Target, the GIY-YIG domain of UvrABC system protein C from Prochlorococcus marinus: KSSGCYLFKDIDNNLLYIGKSKKLRSRVSSYFNNYSDLTPRLSLMVRQITEIEIIVTDSEYEALNLESNLIKTNKPYFNI

Starting antibody Fv, with heavy and light chains each numbered sequentially: VH: QLQLQESGPGLVKPSETLTLTCTVSGGFVSSRYYYWVWIRQPPGKGLEWIGHIANDGIAYYNPSLKSRVTVSVDTSKNQFSLKLNSVAATDTALYYCARLGPLYGGDTIDIWGQGTLVTVSS VL: QSALTQPASVSGSPGQSITISCTGTSSDVGNIDLISWYQQHPGKAPELMIYKVSFRPSGVSDRFSGSKSGNTASLTISGLQAEDEADYYCSSYDSSLGLVFGGGTKLTVL

Predicted starting complex, target first:
Amino acid sequence: KSSGCYLFKDIDNNLLYIGKSKKLRSRVSSYFNNYSDLTPRLSLMVRQITEIEIIVTDSEYEALNLESNLIKTNKPYFNI
Amino acid sequence: QLQLQESGPGLVKPSETLTLTCTVSGGFVSSRYYYWVWIRQPPGKGLEWIGHIANDGIAYYNPSLKSRVTVSVDTSKNQFSLKLNSVAATDTALYYCARLGPLYGGDTIDIWGQGTLVTVSS
Amino acid sequence: QSALTQPASVSGSPGQSITISCTGTSSDVGNIDLISWYQQHPGKAPELMIYKVSFRPSGVSDRFSGSKSGNTASLTISGLQAEDEADYYCSSYDSSLGLVFGGGTKLTVL
């Protein structure tokens, strides 16, 4: 129900991936429920996640803009 | 710059086990951002994925070869290896080690070894 | 037969443009967005030319371009040169088969 961005981080606090969703809880959960559908790249990423940061926004538009700015600024390994 | 070099026997007898090793230089097989891959190419034919492995030892295999193949990683020697059991003439091929990773936003192979020819013959 | 279908050969004259197709079977249509293309000269290892359908890695000539339509990805080489004569492979991931390569296309420059 909440719109915003999610940030996946590894044990060394490196930023792995930044995504957005209009339903943050559902989107984040999907990475962990359907392992058999993951590509090799996503499977490698998910196995490393130790921390998930959430940034709630007021709208999908704000989530999109925030995601774009965060990716440009941080250049996470798996958003290439 | 990272380089990959295959090593192992050029000739293997039918029914025996083929073992190949890939030595990584200019980088680390322990990297958390890549898979280490084996691909083969029979003479005059196309490319066939054999399997790949991450630094944590979790490996994935071509279903057609899965019963005969093992890929392993040795972080202390900065190497990864291929073992293919019960070889037959159809396993004669050029064997490549390679790196698979997210650098290009997909499941792409950005670095290939030179390849090593393995002939299965009595 | 591969899950990714390519023509066995294509040919063109210097200066022309040619296109090599890569068509997914039923299970790979959604994965066509992640198609990569590799060039392999005789006696050499393959080299990545195109990833994610249309992106070029650094150092690859802008004469090489990629596109897709439906379940078919295409590699286009403009301004054909003799050194473009090589084998070309498309590749993608299939959830059942793993990493898949097309059968390869031999490009002859006349």

Every structure and binding outcome here comes from computation rather than experiment.

## Variant 1

Would heavy I58T/Y104D with light N31R be a stronger or a weaker candidate for binding the target?

Prediction: Neither; it seems equivalent, and the starting design remains the parent. In that design, heavy I58 in CDR-H2 rests against target R47, heavy Y104 in CDR-H3 grazes target I80, and light N31 in CDR-L1 has no consistent partner. The variant cannot be placed reliably on the target, so contacts do not explain the tie.

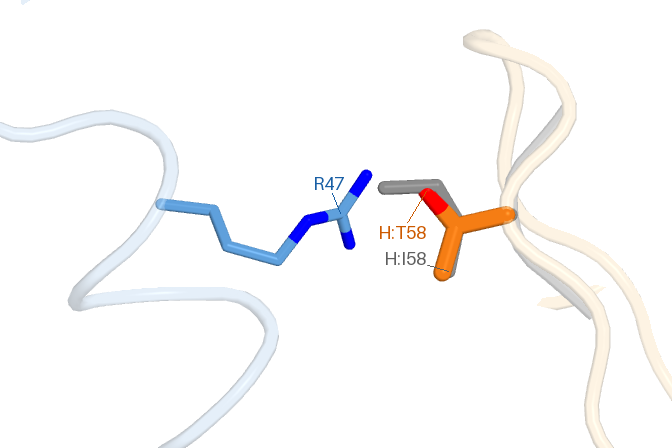
Heavy I58T near target R47, with the old side chain gray, the new one orange and the target blue. These views use one predicted model apiece and draw its polar contacts as dashes; the text counts only contacts that most of the models share.

## Variant 2

How would heavy N55Y/P102F/Y104D change the binder's engagement with the target?

Prediction: It strengthens engagement, and this variant becomes the parent. Heavy N55 in CDR-H2 has no lasting contact, whereas tyrosine reaches target L44 and Q48. In CDR-H3, heavy P102 meets target R41 and F78, while phenylalanine covers P40, R41 and L44. Heavy 104 still only grazes target I80. Burying the helical patch around target L44 under two rings plausibly helps, though no mutation is tested alone.

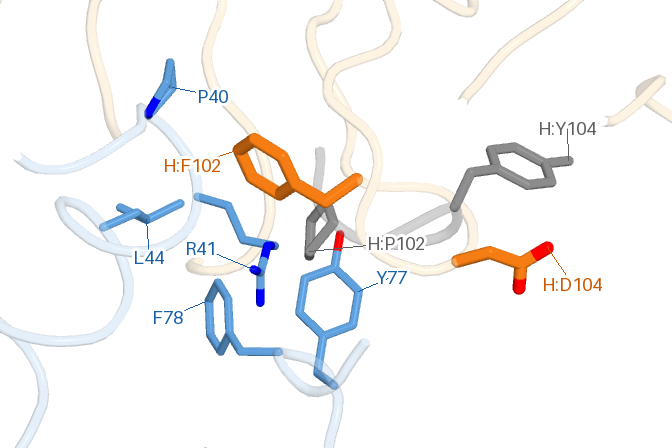
Heavy P102F/Y104D with target P40, R41, L44, Y77 and F78.

## Variant 3

Is heavy Y35S/F102E worth making?

Prediction: Probably not; binding is likely to fall, and the parent stays. Heavy Y35 in CDR-H1 lies against target P40 and L44 and hydrogen-bonds to R47 and the P40 backbone, while serine scarcely reaches L44. Heavy E102 forms a salt bridge with target R41 and touches Y77, which may be too little to replace two rings on a largely nonpolar patch.

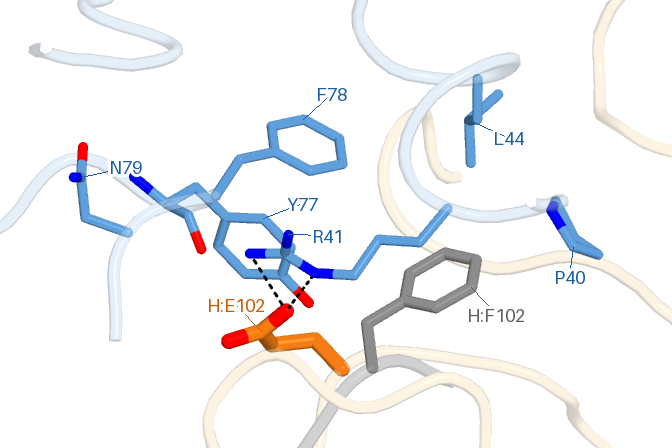
Heavy F102E with target P40, R41, L44 and Y77.

## Variant 4

Would heavy Y35F/G105D make a stronger or a weaker candidate?

Prediction: Weaker, it seems, so neither mutation is kept. Heavy F35 still covers target P40 and L44 but lacks the hydroxyl for tyrosine's hydrogen bonds. In CDR-H3, heavy G105D trades a backbone hydrogen bond to target R41 for a salt bridge, with packing against R41 and I80. The missing hydroxyl or the cost of stripping water from aspartate could be responsible.

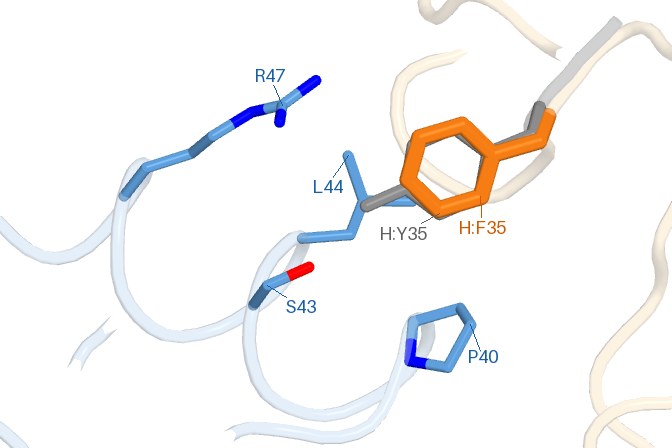
Heavy Y35F with target P40, S43, L44 and R47.

## Variant 5

How would heavy G105Q change engagement?

Prediction: It strengthens engagement slightly and is carried forward. Glutamine keeps glycine's backbone hydrogen bond to target R41, lies along R41 and N79, and adds a hydrogen bond to the N79 backbone. A long, neutral amide appears to suit this polar surface.

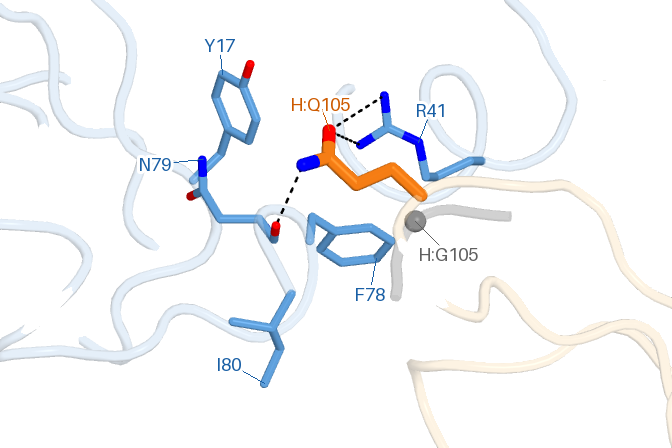
Heavy G105Q with target Y17, R41, F78, N79 and I80.

## Variant 6

Consider heavy D56Y. Is it worth it?

Prediction: No; binding is expected to fall sharply, and the parent stays. Heavy D56 in CDR-H2 forms a salt bridge with target R47. Tyrosine removes the charge and adds bulk, and no dependable model of the complex emerges. Since this is the only mutation, the compact charge pair looks important.

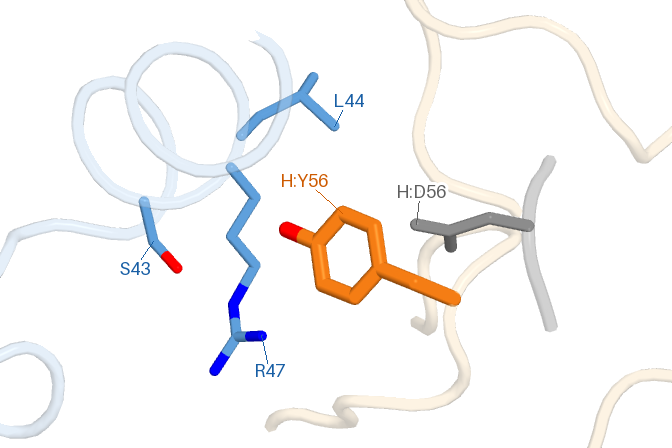
Heavy D56Y with target S43, L44 and R47.

## Variant 7

Would heavy F102W/D107T be a stronger or a weaker candidate?

Prediction: Weaker, it seems, and the parent is retained. Heavy F102 nestles among target P40, R41, L44, Y77 and F78, whereas tryptophan engages only R41, through packing and a backbone hydrogen bond. Heavy 107, also in CDR-H3, touches target P40 as either residue. The larger ring may fit poorly, although the lost charge could also matter.

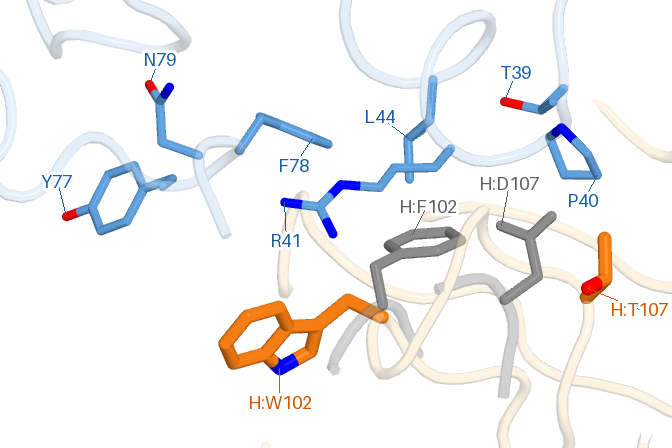
Heavy F102W/D107T with target P40, R41, L44, Y77 and F78.

## Variant 8

How would heavy Y33P affect engagement with the target?

Prediction: It leaves engagement about unchanged and is not adopted. Both residues at this CDR-H1 position sit against target Y77 and F78, although proline loses a backbone hydrogen bond to Y77. Neither that bond nor the aromatic ring appears essential.

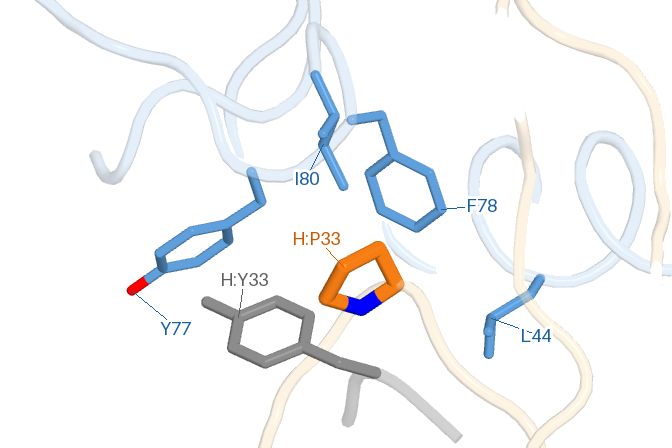
Heavy Y33P with target L44, Y77, F78 and I80.

## Variant 9

Is heavy Q105Y worthwhile?

Prediction: Probably not; binding is expected to fall, so glutamine stays. Tyrosine gives up the packing and hydrogen bonds with target R41 and N79 and finds no stable replacement. Heavy F102 also loses target P40, suggesting that the rigid ring disturbs the surrounding loop.

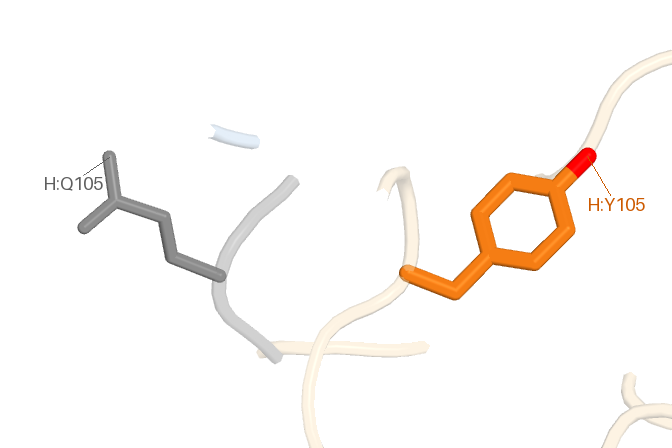
Heavy Q105Y, with the parent overlaid on the new pose and no target residue near enough to draw.

## Variant 10

Would heavy I58V/Q105G be a stronger or a weaker candidate?

Prediction: Neither; it seems equivalent, and the parent stands. Heavy V58 rests on target R47 as isoleucine does, while heavy G105 only skims target R41, N79 and I80. The tie is consistent with glutamine's advantage over glycine being small.

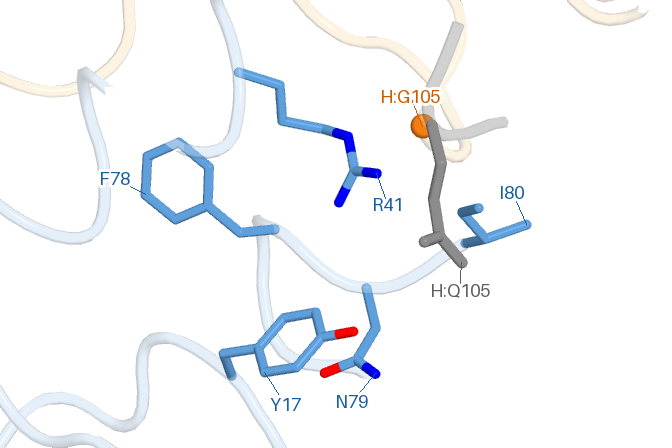
Heavy Q105G with target Y17, R41, F78, N79 and I80.

## Variant 11

How would heavy Y33R/Q105G with light N31R change engagement?

Prediction: It leaves engagement much the same, so nothing carries forward. Heavy R33 keeps the packing and backbone hydrogen bond with target Y77 but loses F78. Heavy G105 gives up target N79 yet bonds through its backbone to R41 and I80, and light R31 just brushes target T39. Backbone bonds may cushion these side-chain changes.

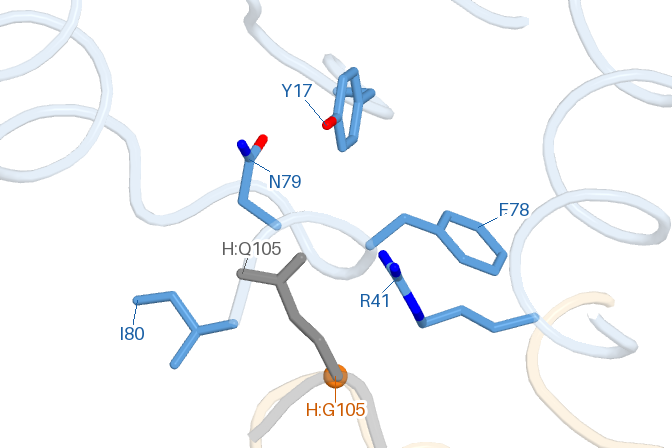
Heavy Q105G beside target R41, N79 and I80.

## Variant 12

Is heavy I58W/Y60E/F102Q worth making?

Prediction: Probably not; a slight fall in binding is expected, and the parent stays. Heavy Y60 in CDR-H2 hydrogen-bonds to target S43 and R47, and heavy F102 fills the patch around target L44. Neither replacement holds a contact. Heavy W58 keeps target R47 and adds target Y35, while heavy L103 settles against target Y77 and F78, perhaps softening the loss.

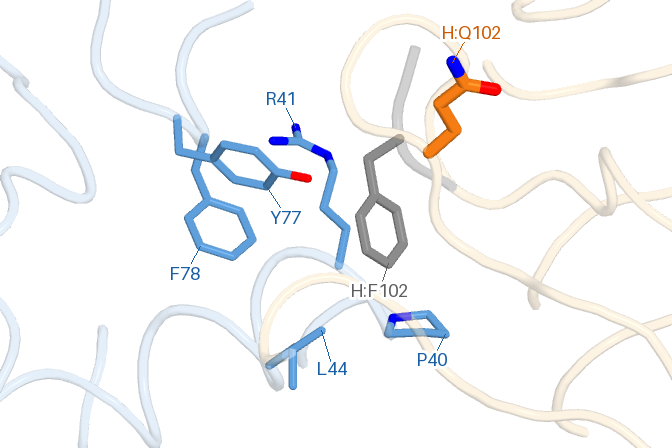
Heavy F102Q with target P40, R41, L44, Y77 and F78.

## Variant 13

Would heavy D104M/Q105D with light L34N be a stronger or a weaker candidate?

Prediction: Weaker, it seems, and the variant is dropped. Heavy D105 gains a salt bridge with target R41 but loses glutamine's hydrogen bonds and its contact with N79. Before and after, heavy 104 only grazes target I80, as light 34 in CDR-L1 does target T39. As in variant 4, pairing an acid with target R41 apparently guarantees no gain.

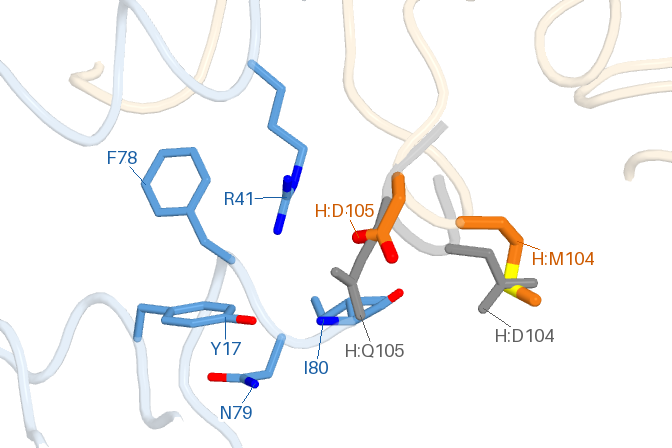
Heavy D104M/Q105D with target Y17, R41, F78, N79 and I80.

## Variant 14

How would heavy R32H with light N31S/L34H change engagement?

Prediction: It weakens engagement slightly, so the parent remains. Heavy R32 in CDR-H1 forms salt bridges with D10 and D12 in a target loop. Histidine loses both but still packs and hydrogen-bonds with target Q48. Light H34 now leans on target T39, and light 31 stays unengaged. The shorter, mostly neutral heavy H32 probably suits the acidic loop less well.

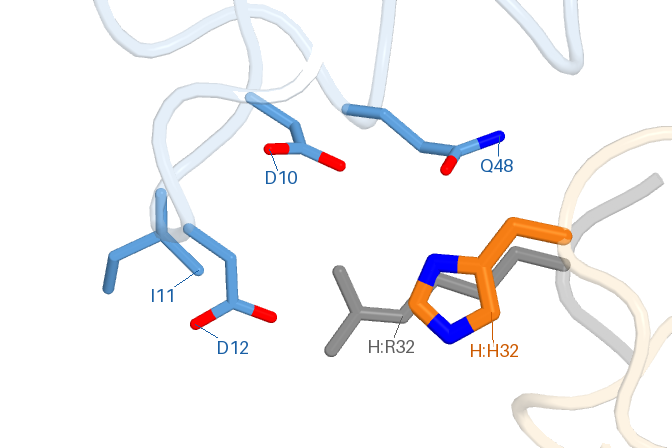
Heavy R32H with target D10, I11, D12 and Q48.

## Variant 15

Consider heavy Y34F/Y35S/Q105L. Is it worth it?

Prediction: Not for binding; little change is expected, and the parent stays. Heavy 34 in CDR-H1 remains marginal, and heavy S35 loses tyrosine's packing and hydrogen bonds. The binder shifts, with heavy L105 leaving target R41 and N79 for Y17, L42, M45 and F78, and heavy R32 losing its salt bridges. The new hydrophobic contacts may offset the losses in this different pose.

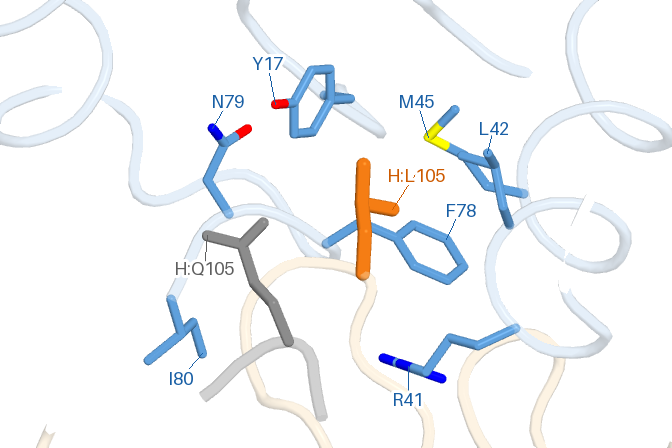
Heavy Q105L with target Y17, R41, L42, M45, F78 and N79.

## Variant 16

Would heavy F28S with light L99F be a stronger or a weaker candidate?

Prediction: Much stronger, it seems, and it becomes the parent. Light L99 in CDR-L3 hardly reaches target P40, whereas phenylalanine sits against it. Aromatic faces pair well with proline rings, which may explain the gain despite a few hydrogen bonds lost elsewhere. Heavy 28 in CDR-H1 has no regular target contact as either residue, but an indirect contribution cannot be excluded.

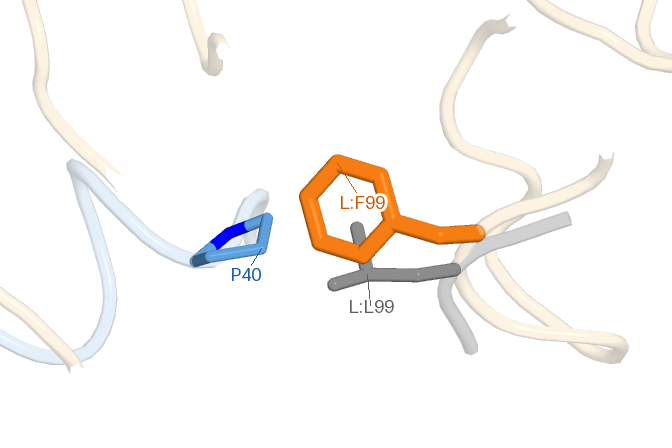
Light L99F beside target P40.

## Variant 17

How would heavy Y33V/F102Q/D107Y change engagement?

Prediction: It weakens engagement greatly, and the parent stands. Heavy V33 keeps target Y77 and F78 and adds a backbone hydrogen bond to R41. Heavy Q102 bonds similarly to target R41 and touches I80, but abandons phenylalanine's packing on P40, R41, L44 and F78. Heavy Y107 covers target T39, P40 and R41 without aspartate's bond to the R41 backbone. Lost nonpolar cover probably contributes, though variant 12 carries heavy F102Q with only a slight decline, so context appears to matter.

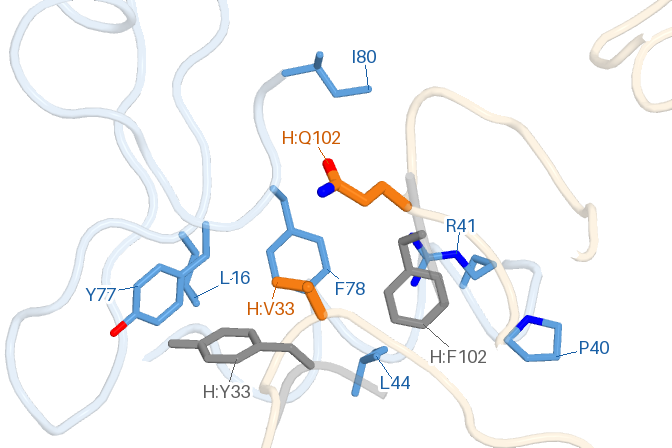
Heavy Y33V/F102Q with target P40, R41, L44, Y77, F78 and I80.

## What the target wants

The best design is variant 16, which carries heavy F28S/N55Y/P102F/Y104D/G105Q and light L99F and is predicted to bind far better than the start.

Final sequence: VH: QLQLQESGPGLVKPSETLTLTCTVSGGSVSSRYYYWVWIRQPPGKGLEWIGHIAYDGIAYYNPSLKSRVTVSVDTSKNQFSLKLNSVAATDTALYYCARLGFLDQGDTIDIWGQGTLVTVSS VL: QSALTQPASVSGSPGQSITISCTGTSSDVGNIDLISWYQQHPGKAPELMIYKVSFRPSGVSDRFSGSKSGNTASLTISGLQAEDEADYYCSSYDSSLGFVFGGGTKLTVL

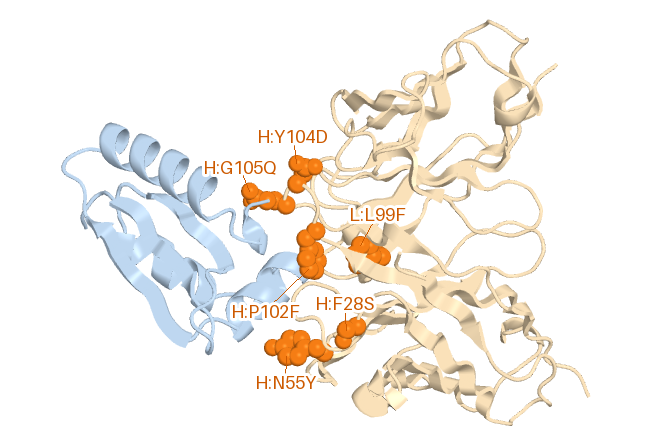
The final complex, with the target pale blue, the binder pale orange and side chains that differ from the start as orange spheres.

The predictions favor aromatic cover over the helical patch at target P40, R41 and L44, supplied by tyrosine at heavy 35 and 55 and phenylalanine at heavy 102 and light 99. These preferences come from combined mutations, so each residue's share is uncertain.

Around that core, they favor matched polar partners, most clearly aspartate at heavy 56 opposite target R47. Arginine at heavy 32 appears to suit target D10 and D12, tyrosine at heavy 60 suits target S43 and R47, and aspartate at heavy 107 suits the target R41 backbone. Glutamine at heavy 105, reaching target N79, offers a small edge over glycine. Heavy 33 and 58 and light 31 tolerate some variation.

The predictions argue against tyrosine at heavy 56 or 105. Variants with tryptophan, glutamate or glutamine at heavy 102, or aspartate at heavy 105, also tend to fall behind, so a new salt bridge to target R41 looks like a poor trade for existing packing and hydrogen bonds.